A minibinder against a VOC domain-containing protein

The target is a VOC domain-containing protein from Methanobacteriaceae.

Target sequence: MKIKYNTMIVKNMDESLKFYTETLDFEIDSQYDLPQAKIILLKGEGDAMIELIQNKVHETGLYSIGMDVEDMNAEVEKLKSRGIEFVMEPVDINAGSMALFKDPNGVNIVLVKHS

Starting binder sequence: GRVSKKELLRRAFEVNEEAAIFFVMFLREDFPQDAEFPEEQVEEVIRALERAPREGARPAFRAMGKLAGLSPGQQDRAAEAFARAYAEEVRRRQ

Backbone model:
């Protein structure tokens, strides 16, 4: 599976954005909703992105890791055989299918298979 | 009118920050960046999100599946799965 998105809950979007773009030289790929940017996607040199979401309800830090899979059924069967209990078993979405489970720290692991 | 993906997300975060993150995951995968949606369908999603703390999020996720062009059966299955995941996350934090 390939890591696609790393979603981080932030408390102060302006401060976080300054850090990633000015200190780490990331580029803004896209942003949503001004004057209060709630969601910003950042890209560096690789294919994986950092997604910042400003949210007061969730604790700050790593919220989810989104991953592309080649074969959803095979991956799910393998993960179940290794003891994974899915919060959401594969469901159809327009783009293909999606599944969800938690890592040992409560981070959401999102699997996506594109059709 | 028509509502942009950005405006849909803005409205979702405005009424239910907790559930809106699930919508980011859904919208990211199913829709291109420049997607637009009928105002009436967006209003249905937003109303359902606003009511979700008391009534559950299943209607909101069903409405999102409808926006995505899922069949009624697919809408039901996706709504059940996403609503259960959302409810479990809310319960763990409280």
């Amino acid at each position: 599976m390939k890591i696609k998105y790393n979603t981080m809950i932030v408390k102060n979007m302006d401060e976080s954005l300054k850090f990633y773009t000015e200190t780490l030289d990331f580029e803004i790929d896209s942003q949503y909703d001004l004057p209060q940017a709630k969601i910003i996607l950042l890209k560096g040199e690789g294919d994986a992105m950092i997604e910042l979401i400003q949210n007061k309800v969730h604790e700050t830090g790593l919220y989810s890791i989104g991953m592309d899979v080649e074969d959803m059924n095979a991956e799910v069967e393998k993960l179940k055989s290794r003891g994974i209990e899915f919060v959401m078993e594969p469901v159809d979405i327009n783009a293909g299918s999606m599944a969800l489970f938690k890592d040992p720290n409560g981070v959401n692991i999102v699997l996506v298979k594109h059709s | 009118g028509r509502v942009s993906k950005k405006e849909l997300l803005r409205r979702a975060f405005e009424v239910n920050e907790e559930a809106a993150i699930f919508f980011v995951m859904f919208l990211r995968e199913d829709f291109p960046q420049d997607a637009e949606f009928p105002e009436e369908q967006v209003e249905e999603v937003i109303r359902a999100l606003e009511r979700a703390p008391r009534e559950g999020a299943r209607p909101a996720f069903r409405a999102m599946g409808k926006l995505a062009g899922l069949s009624p059966g697919q809408q039901d299955r996706a709504a059940e799965a996403f609503a259960r995941a959302y409810a479990e996350e809310v319960r763990r934090r409280q």

All structures and effects on binding described here come from computational prediction, and none has been measured.

With L9I+A81I, the modelled complex seems more loosely bound than that of the starting design, our first reference. Binder Leu9 rests against target Tyr32 and Ile39, whereas isoleucine reaches only Tyr32. Binder Ile81 keeps alanine's contact with target Met88 and adds Val91. Both new side chains branch close to the backbone, which may sit awkwardly in these helices, but their effects cannot be separated. The reference stays.

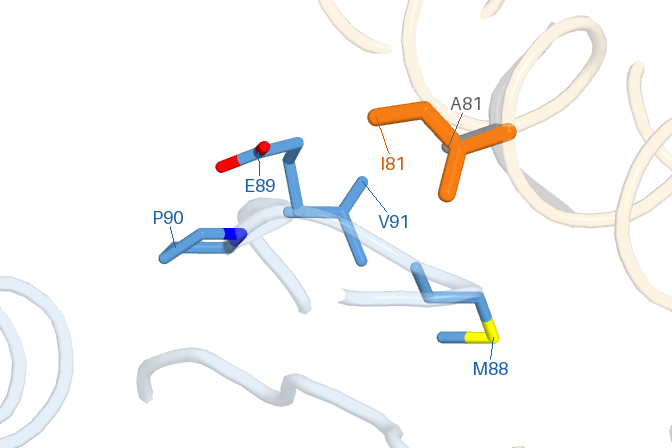
A81I near target Met88 and Val91, with the old side chain in gray, the new one in orange and target residues in blue. Here and below, any dashes link polar atoms that lie close in one sampled model; the text follows the consensus of the predictions, so the two can differ.

The predicted consequence of R10L+D30R is preserved binding. Binder Arg10 has no lasting contact, and leucine merely grazes target Lys38. Binder Asp30 hydrogen-bonds to the backbone of target Asn94 and Ala95, while the longer arginine bonds to the backbone of Ile93 and Lys113, and also to His114. One polar network appears to stand in for another, and neither replacement is kept.

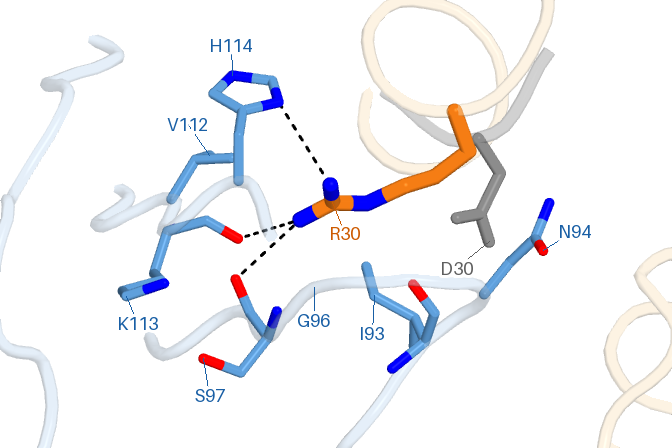
D30R among target Ile93, Asn94, Lys113 and His114.

If L9M is introduced, the expected verdict for binding is no change. Methionine retains target Tyr32 and gives up Ile39, just as isoleucine does. Losing Ile39 is therefore unlikely to explain the first mutant's decline on its own. The reference keeps Leu9.

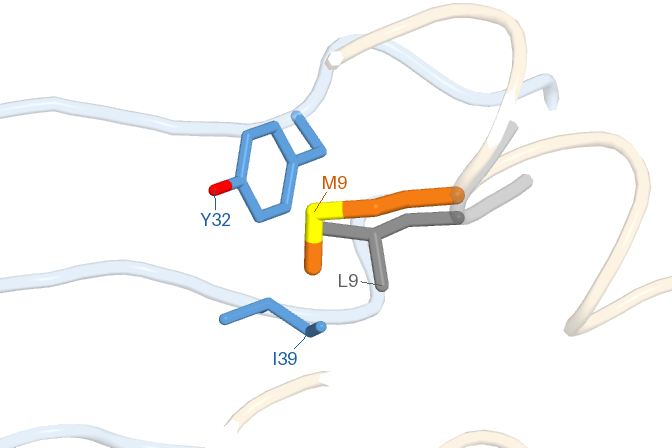
L9M beside target Tyr32 and Ile39.

On this prediction, V24H+L70F would make binding stronger. Binder Val24 makes nonpolar contacts with target Ile39 and Ile53. Histidine keeps Ile39 and hydrogen-bonds to Glu51, plausibly suiting a spot where a hydrophobic surface meets a carboxylate. In a binder loop, Leu70 touches target Ile93, and the broader phenylalanine covers Asn94 as well. The binder's first helix also gains contacts with target Leu34 and Pro35. Either replacement could be responsible, and the pair enters the reference.

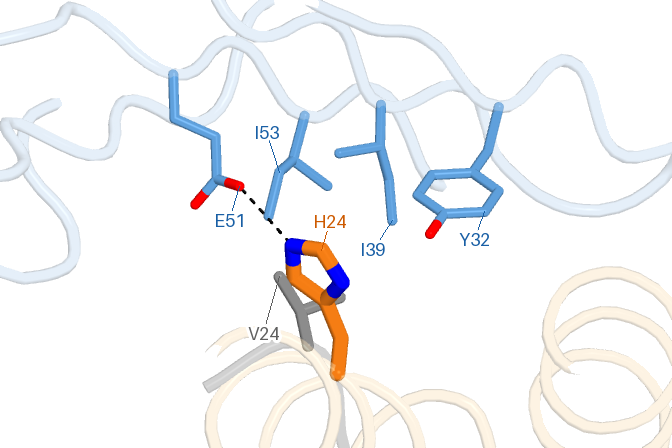
V24H with target Tyr32, Ile39, Glu51 and Ile53.

In the model, A12L appears to boost binding. Neither alanine nor leucine at this position in the first helix makes a persistent contact with the target, so the effect is presumably indirect. Elsewhere, binder Lys5 meets target Tyr32, binder Phe22 meets target Leu100, and binder Met25 meets target Tyr63. The larger side chain may adjust how the binder's helices sit together. Leu12 is carried forward.

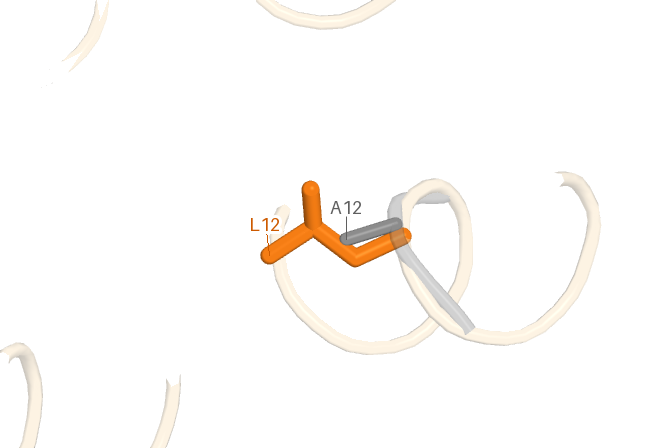
A12L, with no target residue near enough to be drawn.

With K5V+Q33L, the predicted complex seems less tightly held. The long side chain of binder Lys5 lies against target Tyr32, a contact that the short valine loses. At binder loop position 33, leucine touches the same ring as glutamine does. Reduced cover of Tyr32 from the first helix is a possible cause, although Leu33 may contribute. The reference is unchanged.

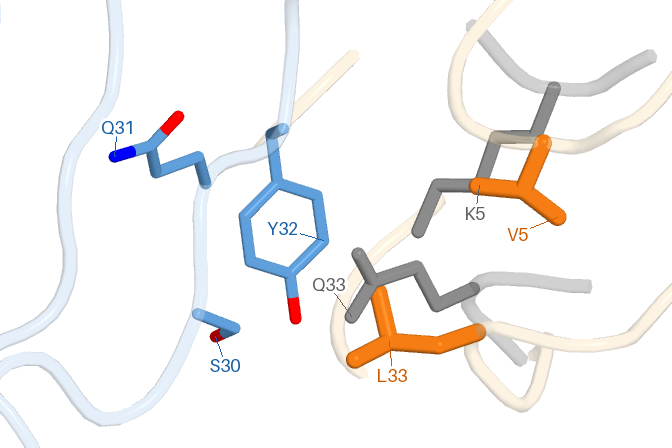
Q33L and K5V around target Ser30, Gln31 and Tyr32.

The computed consequence of R28L+A85D is greatly weakened binding. Binder Arg28, in the second helix, lies against target Tyr5, hydrogen-bonds to Thr7 and forms a salt bridge with Glu51. Leucine loses all of these. Binder Ala85 lightly brushes target Val87, Met88 and Leu100, while aspartate contacts Val87 and pairs with Lys102. That new salt bridge probably cannot pay for stripping away the arginine's network and putting a charge beside nonpolar residues. Both replacements are dropped.

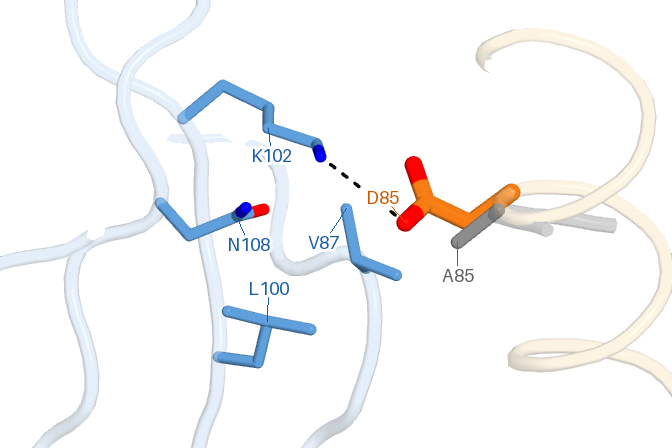
A85D near target Val87, Leu100, Lys102 and Asn108, with the old binder superimposed on the new pose.

If R28L+Q33Y is introduced, the predicted verdict is impairment. Leu28 again has no stable partner, and binder Tyr33 simply takes over glutamine's contact with target Tyr32. The shared decline points to Arg28 as important, though R28L is never tested alone. The milder loss here suggests that Asp85 carries a cost of its own. The reference stands.

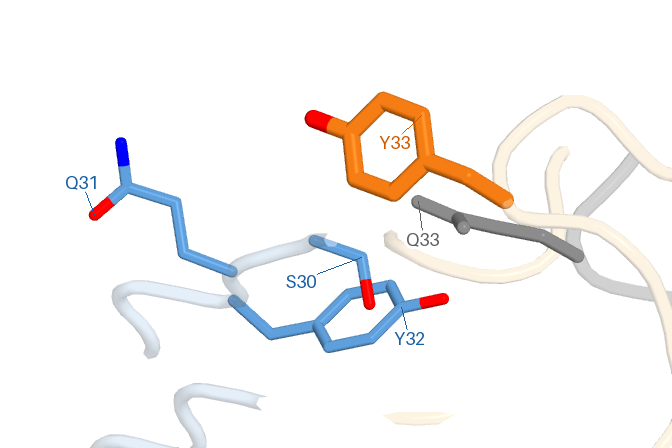
Q33Y beside target Ser30, Gln31 and Tyr32.

On this prediction, L9Y+F82Y would make binding weaker. Binder Tyr9 reaches target Ile39 as well as Tyr32, the only partner of Leu9 in this reference. Binder Phe82, in the fifth helix, sits among target Met88, Val91, Ile93 and Met98, and tyrosine loses Ile93. A hydroxyl may be unwelcome in so nonpolar a patch, but the added bulk at position 9 could also matter. Neither is retained.

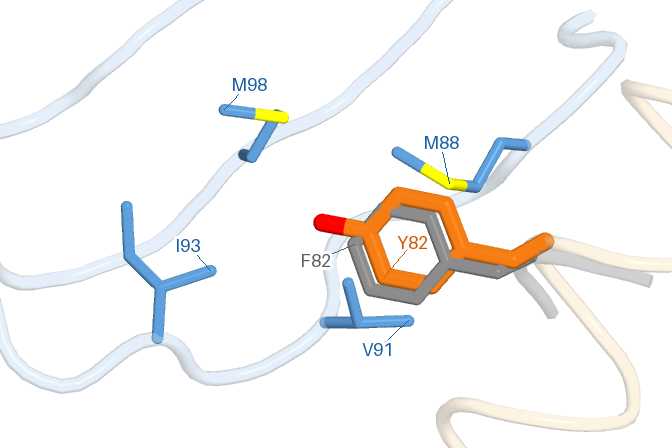
F82Y among target Met88, Val91, Ile93 and Met98.

By the calculation, L27F+A85V appears to strengthen binding. Binder position 27 has no regular contact with the target as either leucine or phenylalanine. At position 85, valine turns alanine's glancing approach to target Val87, Met88 and Leu100 into firm packing. Filling this space with a small hydrophobic group is the more visible explanation, and it fits the poor showing of the aspartate mutant. An indirect contribution from Phe27 remains possible. This mutant becomes the reference.

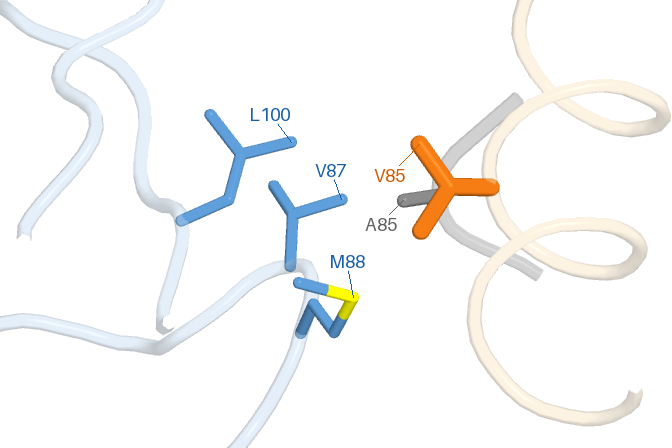
A85V facing target Val87, Met88 and Leu100.

With L9M+E17P, the modelled complex seems just as tightly bound. Binder Met9 trades leucine's contact with target Tyr32 for faint ones with Leu34 and Ile39. Binder Glu17 touches target Gln36 and Val57 and hydrogen-bonds to the backbone of Lys56, whereas proline keeps only Val57. That hydrogen bond seems dispensable, and proline is probably tolerated because it falls near the start of the second helix. The reference remains as it is.

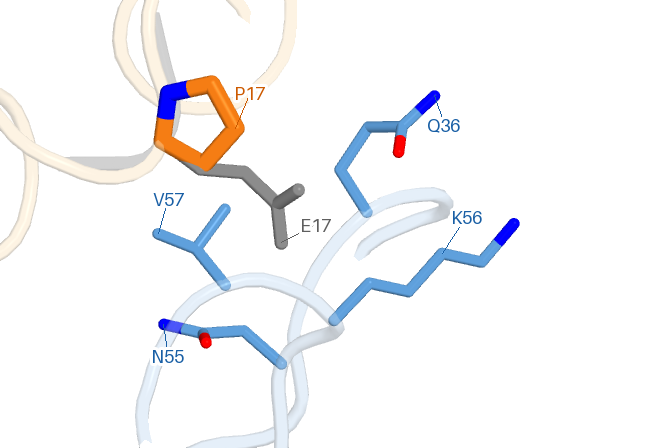
E17P near target Gln36, Asn55, Lys56 and Val57.

The expected consequence of Q74D is preserved binding. Binder Gln74 rests against target Asp92 and hydrogen-bonds to the backbone of Ile93. Aspartate loses both interactions and brings a like charge close to Asp92. The contacts alone would suggest a penalty, so perhaps water screens the charges here. Gln74 stays.

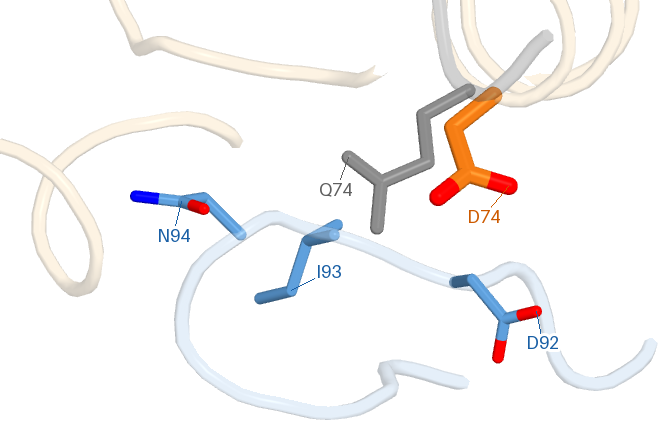
Q74D beside target Asp92, Ile93 and Asn94.

If L9M+I21F is introduced, the computed verdict is no change. This time binder Met9 touches target Leu34 along with Tyr32. Binder Phe21 meets the same target residues as Ile21, namely Ile53, His58 and Tyr63. The site apparently accepts an aliphatic or an aromatic group, with no evident reward for size. The mutant is set aside.

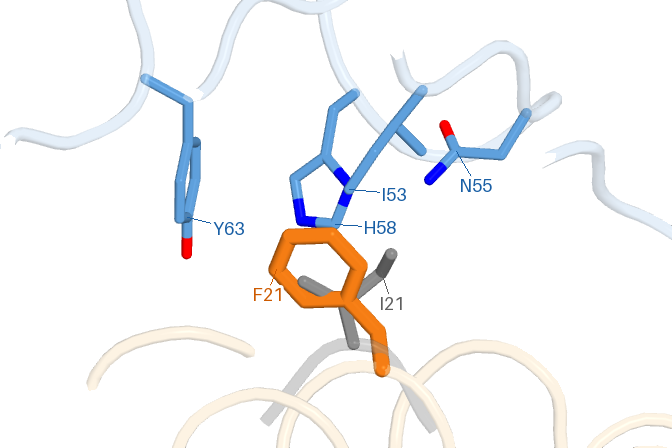
I21F among target Ile53, Asn55, His58 and Tyr63.

On this prediction, G69N+F70W would make binding no different. Binder position 69 only skims target Asn94, whether as glycine or asparagine. Tryptophan at position 70 touches target Ile93 and Asn94 more lightly than phenylalanine does. Gains elsewhere, including a salt bridge from binder Glu17 to target Lys38, may offset this. The reference keeps Gly69 and Phe70.

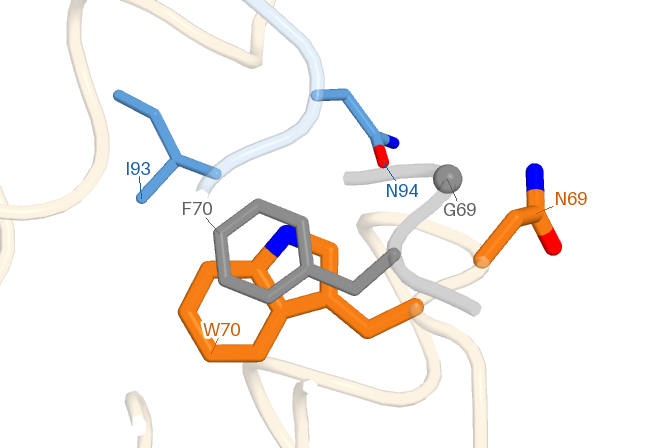
F70W and G69N next to target Ile93 and Asn94.

In the model, F26L+Q74L appears to compromise binding. Binder Phe26 leans on target Met88, while the smaller leucine just brushes Met98. Binder Leu74 contacts target Asp92 and Ile93 but cannot make glutamine's hydrogen bond. Since Q74D loses that bond without apparent harm, suspicion falls on the missing ring at position 26, though leucine at 74 could bring its own penalty. Neither replacement is adopted.

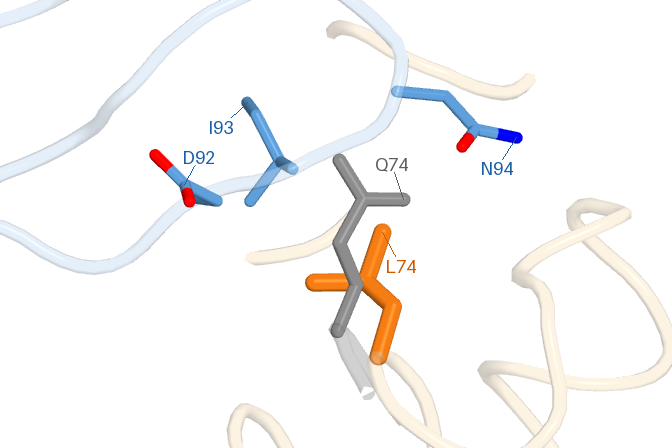
Q74L beside target Asp92, Ile93 and Asn94.

With E18D+F70L, the predicted complex seems more loosely bound. Binder Glu18 lies against target Val57, and the shorter aspartate hydrogen-bonds to His58 instead. Returning binder position 70 to leucine keeps target Ile93 but gives up Asn94. This is consistent with a role for Phe70 in the earlier gain, although Asp18 clouds the comparison. The reference holds.

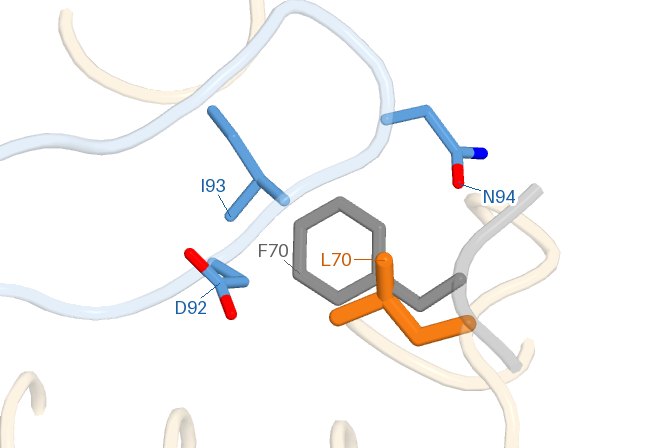
F70L near target Asp92, Ile93 and Asn94.

The predicted consequence of F70I+E89I is sharply weakened binding. Binder Ile70, like leucine, reaches target Ile93 without Asn94. Binder Glu89 forms a salt bridge with target Lys102, whereas isoleucine makes only slight contact with Tyr63 and Asn108. Removing the acid also leaves binder Arg92 near the like-charged Lys102, which may add to the cost. The shares of the two replacements are unresolved, and both are discarded.

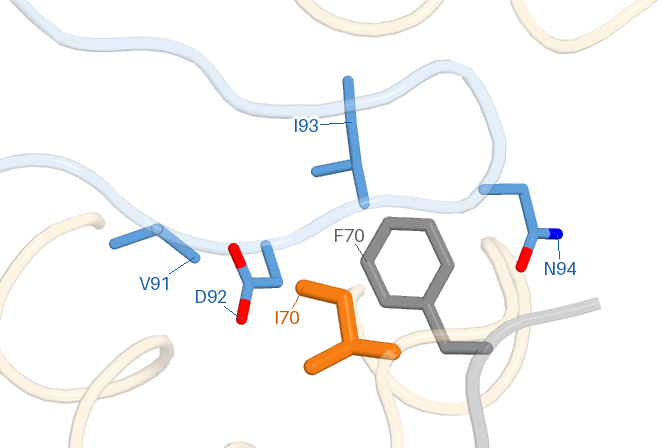
F70I near target Val91, Asp92, Ile93 and Asn94.

The best design is thus the last reference, A12L+V24H+L27F+L70F+A85V. It is predicted to bind far better than the starting design, and its interface is modelled with confidence.

Final binder sequence: GRVSKKELLRRLFEVNEEAAIFFHMFFREDFPQDAEFPEEQVEEVIRALERAPREGARPAFRAMGKLAGFSPGQQDRAAEAFARVYAEEVRRRQ

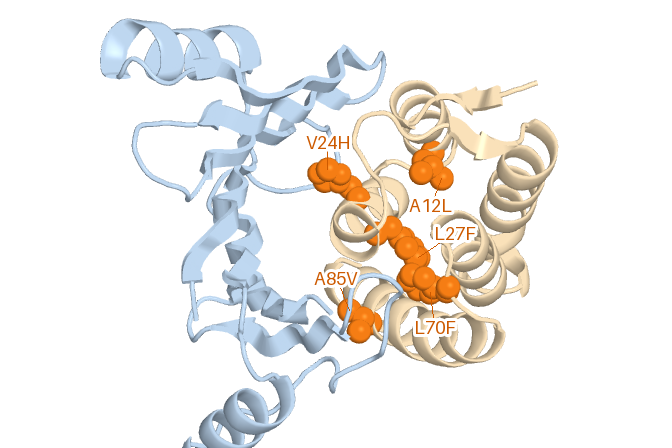
The final complex, with the target in pale blue, the binder in pale orange and the side chains that differ from the start as orange spheres.

For this target, the predictions favor nonpolar packing supported by well-placed polar partners. Target Val87, Met88, Val91 and Leu100 appear best served by a small hydrophobe such as valine at binder position 85, together with phenylalanines at 26 and 82. Target Ile93 and Asn94 seem to prefer an aromatic ring at binder position 70. Target Glu51 is met by binder His24 and Arg28, and target Lys102 by an acid at binder position 89. Binder Lys5, Lys6 and Leu9 cover target Tyr32, while Phe13 and Ile21 supply further hydrophobic contact. Binder Glu29 pairs with target Lys4 throughout the retained interface, though no mutant tests it. Leucine at binder position 12 is favored without touching the target.

The predictions allow some freedom at binder positions 10, 17, 21, 30 and 74, and accept methionine at 9. They argue against replacing Arg28 or Glu89 with hydrophobes, placing a charge at 85, adding a hydroxyl at 82, shortening Lys5, or exchanging the rings at 26 and 70 for aliphatic side chains. Each of these cautions rests on paired replacements, so the individual attributions remain inferences.